Minibinder design against a Vibrio campbellii ankyrin repeat protein

The target is an ankyrin repeat domain-containing protein from Vibrio campbellii.

Target sequence: MESLELGADPNFISNDQYTFLNLLSDINGRYYGVDVESNNALRTKLAKNLIQHGADVNLTTEGKPPLYFALGSSNTELVKLLLAHTELDLNHQDREGNTAIMKFFKYHDKNTFEEQSQLLFQRRSDINWQQKNYQGNNLHDILNQIVTKYNQEEMKIWIEESLRVNTSS

Starting binder sequence: EEKIKIIAFDLKMIFEVAYSKFFPNSEDGKKAIKLFKKLLKIDDDDVEKALKKLIKDEKLSKNVKNYLAIELMFYQDFKS

Predicted complex (target, then binder):
Amino acid sequence: MESLELGADPNFISNDQYTFLNLLSDINGRYYGVDVESNNALRTKLAKNLIQHGADVNLTTEGKPPLYFALGSSNTELVKLLLAHTELDLNHQDREGNTAIMKFFKYHDKNTFEEQSQLLFQRRSDINWQQKNYQGNNLHDILNQIVTKYNQEEMKIWIEESLRVNTSS
Amino acid sequence: EEKIKIIAFDLKMIFEVAYSKFFPNSEDGKKAIKLFKKLLKIDDDDVEKALKKLIKDEKLSKNVKNYLAIELMFYQDFKS
Repeated sequence: MESLELGADPNFISNDQYTFLNLLSDINGRYYGVDVESNNALRTKLAKNLIQHGADVNLTTEGKPPLYFALGSSNTELVKLLLAHTELDLNHQDREGNTAIMKFFKYHDKNTFEEQSQLLFQRRSDINWQQKNYQGNNLHDILNQIVTKYNQEEMKIWIEESLRVNTSS
Repeated sequence: EEKIKIIAFDLKMIFEVAYSKFFPNSEDGKKAIKLFKKLLKIDDDDVEKALKKLIKDEKLSKNVKNYLAIELMFYQDFKS
């Protein structure tokens, strides 16, 4: 591959500690005048290309891996791409001890939450429900804090999984 | 063919945003903006040649050249 011979490093980290994969995961698609779906599709194709050339799916920007930026966003295809990689660490803690899943429970695009939950649920055995952020809260605590009368149906699979994990241990 | 030109335009726009995030300093940012403007004026078929030439430019920092090499990688893979 001629670009690799010319020094392309898919794991390059900028002076501000950005990786290109995290940048692709973070960019708002409406910034430059194409519709969100076309932009999301292009960014996902570029991310797939970058990973095929050796990009580390776990490399962080300010302690946040690509999944942190993608999960809960409008770009479900990027979430799907990342989750297909078994080496993806679902439990990486940022500088506050929060995981991408903790953020996903708290902050998500309502239009994509159900589908991204189903994709993440396929990897549920890899989710660490017991690790605590630096405030002392694990995923059970966070789920309990956010579940209300009005979002129980939205959170149903996670409520059931939380109960299953507690009674199986 | 027209889909390739639309995607090449969107790719250039993605790289404009990337330049601003990777090179927040005014000197690298100014170089990145100037480079982006040159790439916009080039026929999409010639963008690959321009990138190969710029990657070898000793005036550009290692960081800018590595970023250009990533951009070249995308153009090459997209054409294939």

All structures and outcomes here are computed predictions, with no experimental confirmation.

Swapped into the starting design, the first baseline, I55F, N66S, I70M and D77N are predicted to impair binding. The variant cannot be placed confidently on the target. In the baseline, I55 rests on target L6, while along helix 4, I70 packs against target F20 and L50, N66 hydrogen-bonds to the target's D9 backbone, and D77 to its N49 and H53.

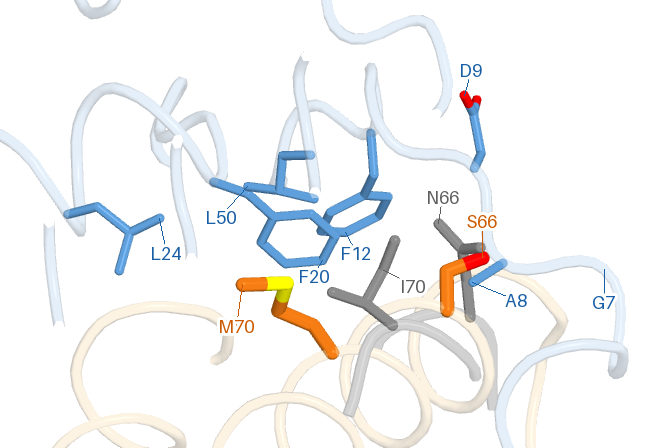
I70M and N66S near target D9, F12 and F20, with old side chains gray, new ones orange and target residues blue. These views use one predicted model apiece and draw its polar contacts as dashes; a bond that most other predictions lack is treated as absent in the text.

Round 2 makes I55A, N66K, A69Q and D77E, and predicted engagement falls, again with no reliable pose. Alanine may be too short to reach target L6, and glutamine may crowd target A8, where A69 sits. The baseline stays.

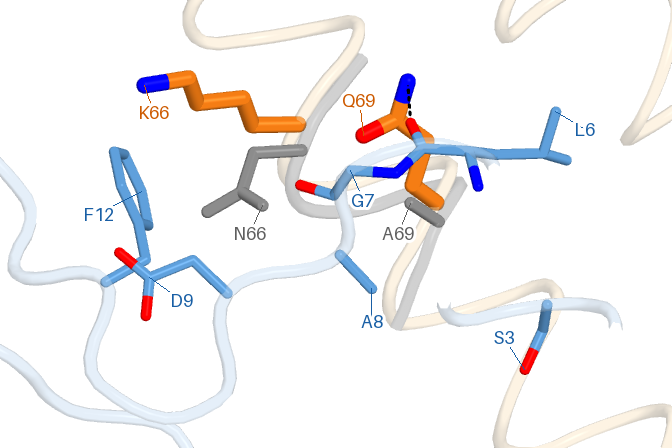
A69Q and N66K beside target A8, D9 and F12.

The thing to know about D10W and N66D is that together they weaken the predicted interaction. The docking is uncertain, but tryptophan adds considerable bulk where D10 meets target L42, and D66 could be repelled by target D9. Neither is kept.

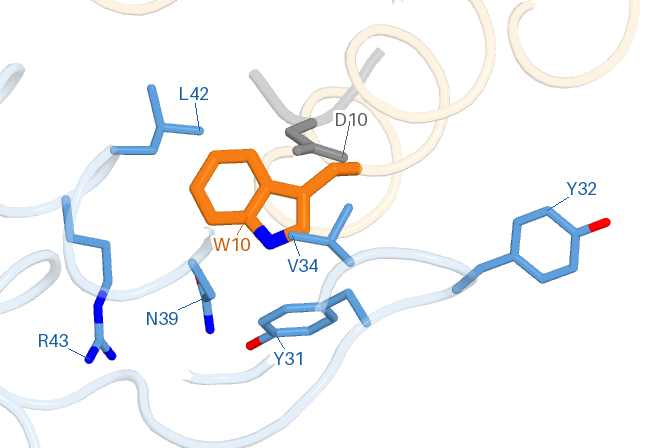
D10W with target Y32, N39 and L42.

Introduced in round 4, I14L, N63R, F74I and D77E are expected to impair binding and are dropped. No dependable complex emerges. Baseline I14 touches target L42, N63 touches target F12, and F74 covers target L46 and L50, a greasy patch that isoleucine might fill less well.

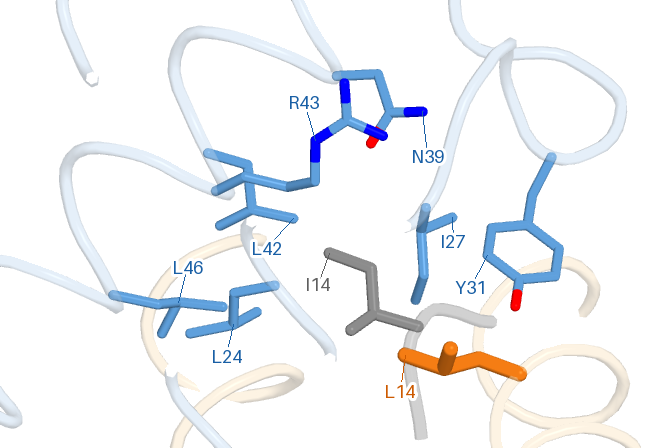
I14L among target L24, L42 and R43.

With M13L, K21A, F22Q and F74Y, modelled engagement drops below the baseline, which stands. The variant's position is unresolved. K21A shortens a side chain lying along target Y18 and L23, and F22Q removes a ring nestled against target Y18 and F20, so lost packing is plausible.

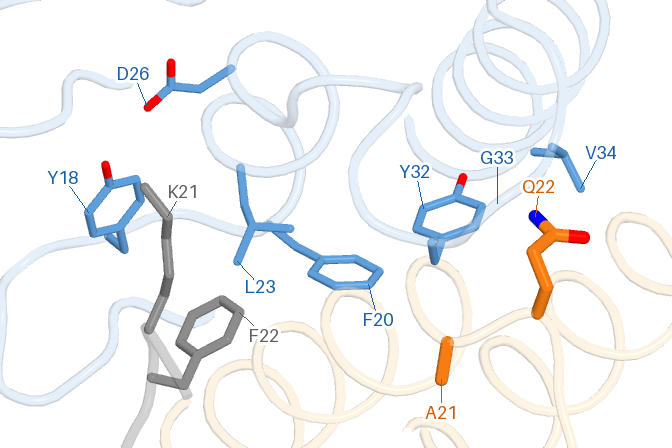
F22Q and K21A near target Y18, F20 and L23, with the variant overlaid on the earlier design's pose.

Round 6 combines F22W, K52R, L72N and F74L, which weaken the predicted interaction and are set aside. Both phenylalanines change size, and L72, next to target S3, turns polar. Without a trustworthy pose, the cause remains open.

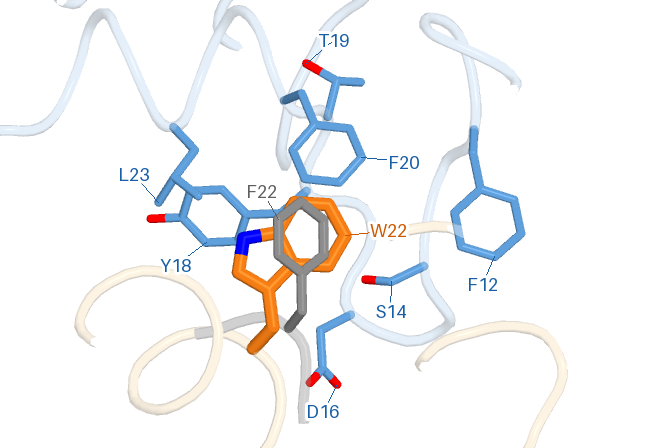
F22W beside target S14, Y18 and F20.

Swapped into the baseline, F15H and F22M leave predicted binding about the same and are not adopted. H15 gives up steady contact with target F20, while M22 still packs there and reaches target F12 and L23. A flexible hydrophobic chain can apparently stand in for the ring at 22.

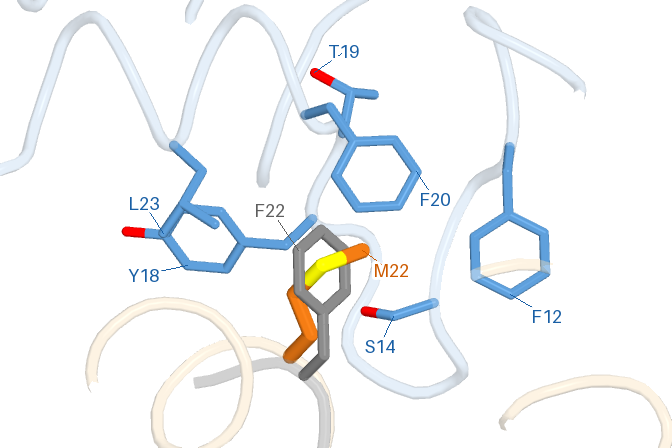
F22M among target F12, Y18, F20 and L23.

For N66V and Y67M, computed engagement is reduced and no pose is convincing, so the baseline holds. Valine cannot make N66's side-chain hydrogen bond to target D9, and methionine replaces the ring that meets target F20.

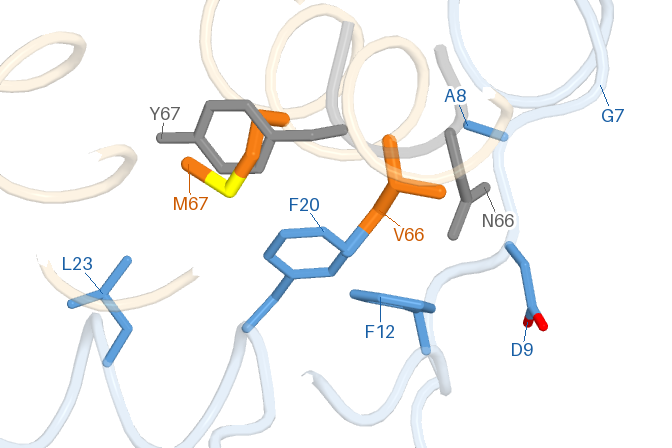
N66V and Y67M near target D9, F12 and F20.

The thing to know about A18G and K52R is that the pair strengthens the predicted interaction, becoming the new baseline. R52 preserves the salt bridge to target E2, while G18 only grazes target L23, which alanine packed against. The extra room may let the helices settle differently: binder I14 now reaches target R43 and F74 reaches target L24, although N66 loses its hydrogen bond.

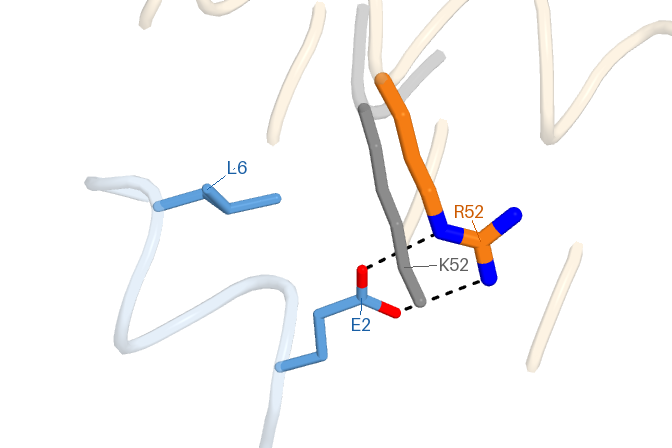
K52R beside target E2 and L6.

Added in round 10, I7E, M13L, P24A and D77E boost predicted binding, and all are carried forward. L13, in helix 1, finds target Y31 and V34, where methionine had no stable contact. D77 packed only on target N49, whereas the longer E77 also reaches target K45 and L46. These gains may outweigh E7 leaving target L42 and loop residue A24 easing off target D16. M13L and D77E also appeared in weaker variants, so context matters.

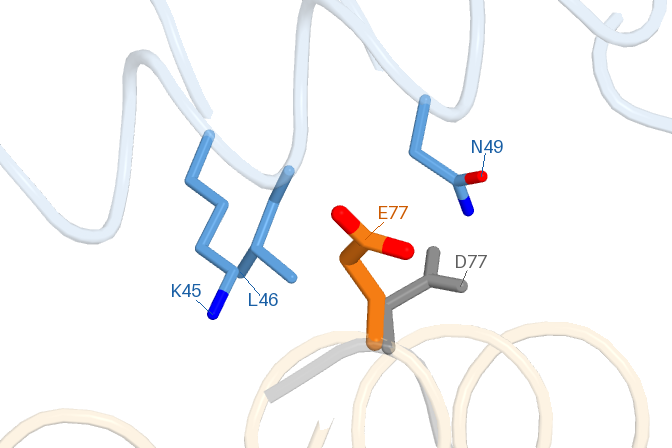
D77E with target K45, L46 and N49.

R52Y and M73R reduce modelled engagement sharply and are discarded. Tyrosine forfeits the salt bridge to target E2, a likely cost. R73 trades methionine's packing on target M1 and L4 for contact with target H53 and a hydrogen bond to the target's A8 backbone.

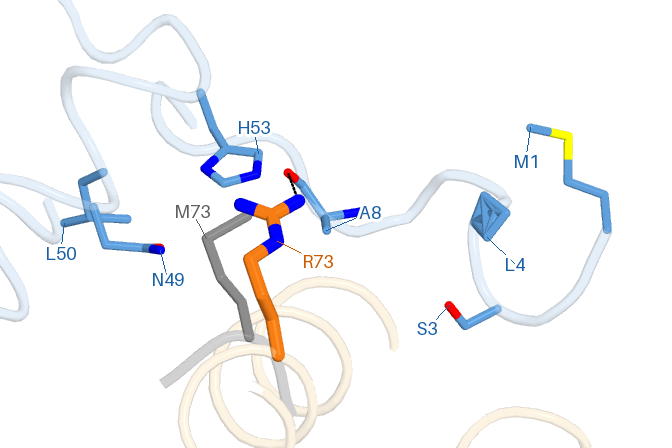
M73R among target M1, L4, A8 and H53.

Round 12 pairs D10L with I70V, greatly weakening the predicted interaction, and the baseline is unchanged. L10 packs on target L42 but cannot make D10's hydrogen bond to target S38, and binder I4 and I6 lose their contacts nearby. V70 still touches target A8 and F20, so helix 1 may be the source of the loss.

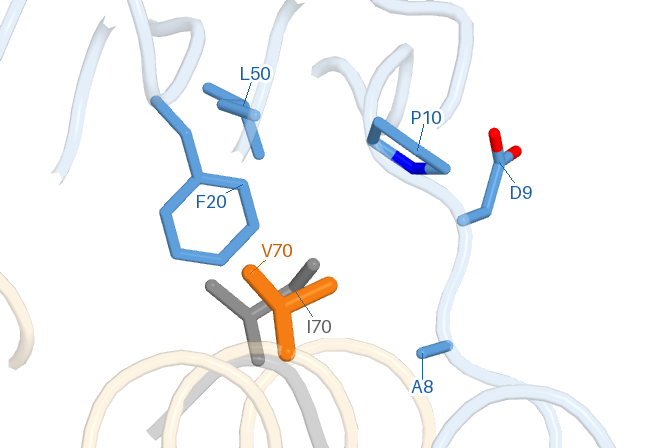
I70V near target A8, D9 and F20.

Swapped into the baseline, E1S and F78I are expected to boost binding, and both are retained. Position 1 makes no lasting contact either way, and I78 merely brushes target L42, where F78 packed. The benefit may be indirect, since binder E7 now packs on that leucine and forms a salt bridge with target K45.

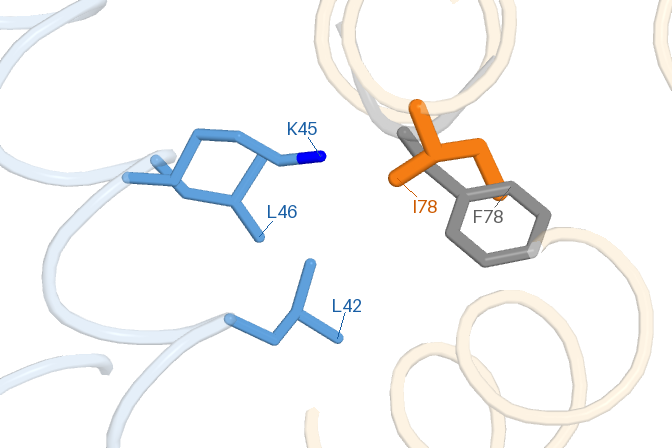
F78I beside target L42, K45 and L46.

With A24V and A69Q, predicted engagement falls far below the baseline, and both are rejected. V24 still skims target D16 and Q69 still meets target A8, but the binder shifts and E7 loses its salt bridge. Glutamine may be too large for this close approach.

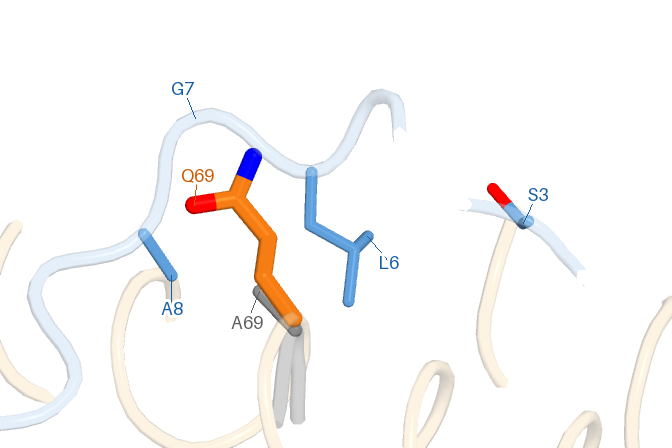
A69Q near target S3, L6 and A8.

The thing to know about L11I, F22M, F74V and E77T is that they greatly weaken the predicted interaction, so none is kept. The binder moves, and I11 loses its light contact with the target. M22 no longer covers target Y18 and T19, and V74 misses target L24 and L50, although T77 still hydrogen-bonds to target N49. Thinner hydrophobic packing is a plausible cause.

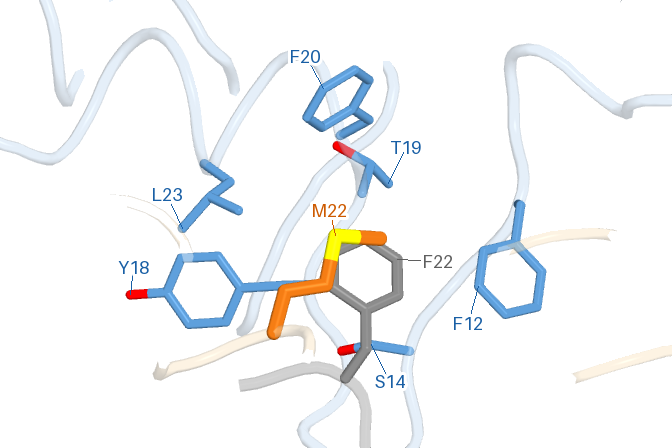
F22M with target Y18, T19, F20 and L23.

Introduced in round 16, I14M, V17I, N25Q and K56R severely impair predicted binding, leaving the baseline in place. No credible pose remains to explain why. Baseline I14 and V17 both pack on target L23, where a change of shape could be costly, whereas N25 and K56 hardly reach the target.

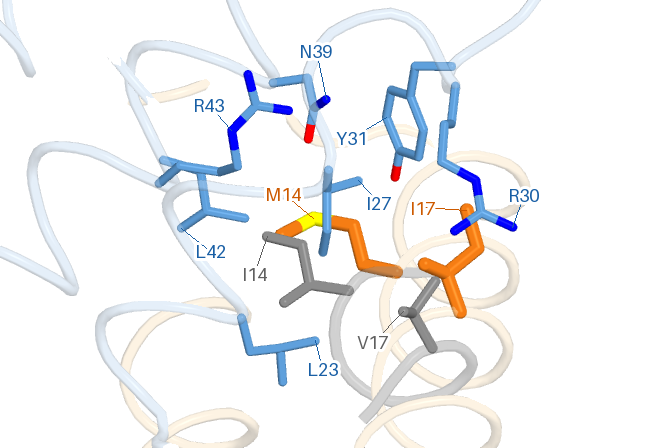
I14M and V17I near target L23, I27 and R43.

For I6K, N63D, Y67F and Q76E, computed engagement improves, giving a new baseline. K6 hydrogen-bonds to the backbone of target S38, which isoleucine scarcely touched. D63 and F67 preserve contacts with target F12 and F20, respectively. Q76 hydrogen-bonded to target E2, while E76 bonds to the backbone of target E2 and S3 and to the S3 side chain, possibly offsetting repulsion from E2.

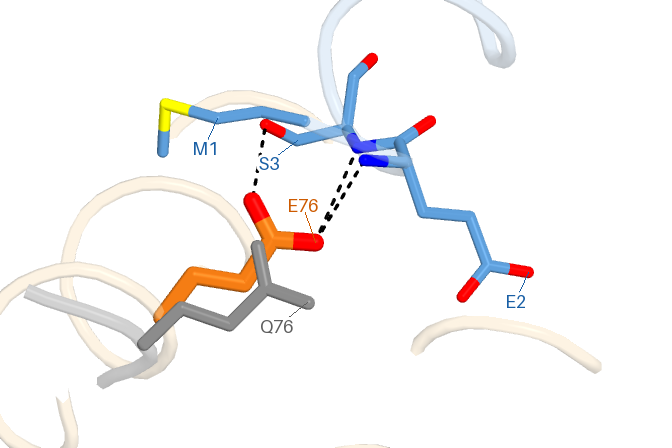
Q76E beside target M1, E2 and S3.

The round 17 design is the best overall, with a confidently modelled interface and predicted binding far better than the start.

Final binder sequence: SEKIKKEAFDLKLIFEVGYSKFFANSEDGKKAIKLFKKLLKIDDDDVEKALRKLIKDEKLSKDVKNFLAIELMFYEEIKS

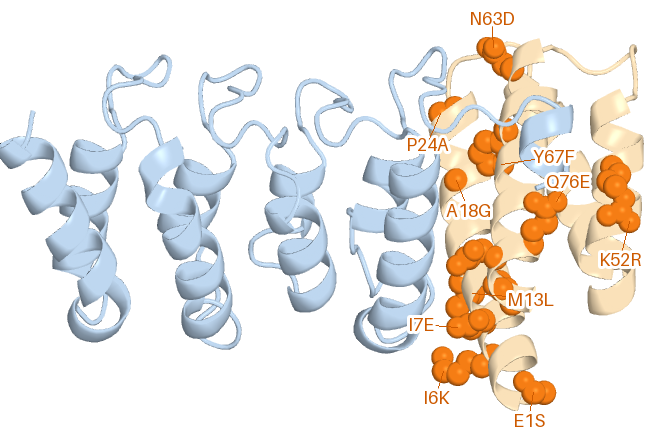
The final complex, with the target pale blue, the binder pale orange and side chains that differ from the start as orange spheres.

Substitutions always came in groups, so preferences at single positions are inferences. The predictions favor a hydrophobic center, with binder I14 and V17 on target L23, phenylalanines at 15, 22 and 67 and isoleucine at 70 around target F20, and F74 over target L24, L46 and L50. Beside these, they favor leucine at 13 against target V34, methionine at 73 near target L50, and small residues at 18 and 69.

Around the rim, they favor polar side chains matched to the target: R52 for target E2, E7 for target K45, K6 and E76 for backbone hydrogen bonds, and E77 along target K45 and N49. Variants that put a hydrophobic residue at 10, remove the positive charge at 52, enlarge A69, or replace I14, N66, I70 or F74 all fare worse in the predictions, so those changes are best avoided.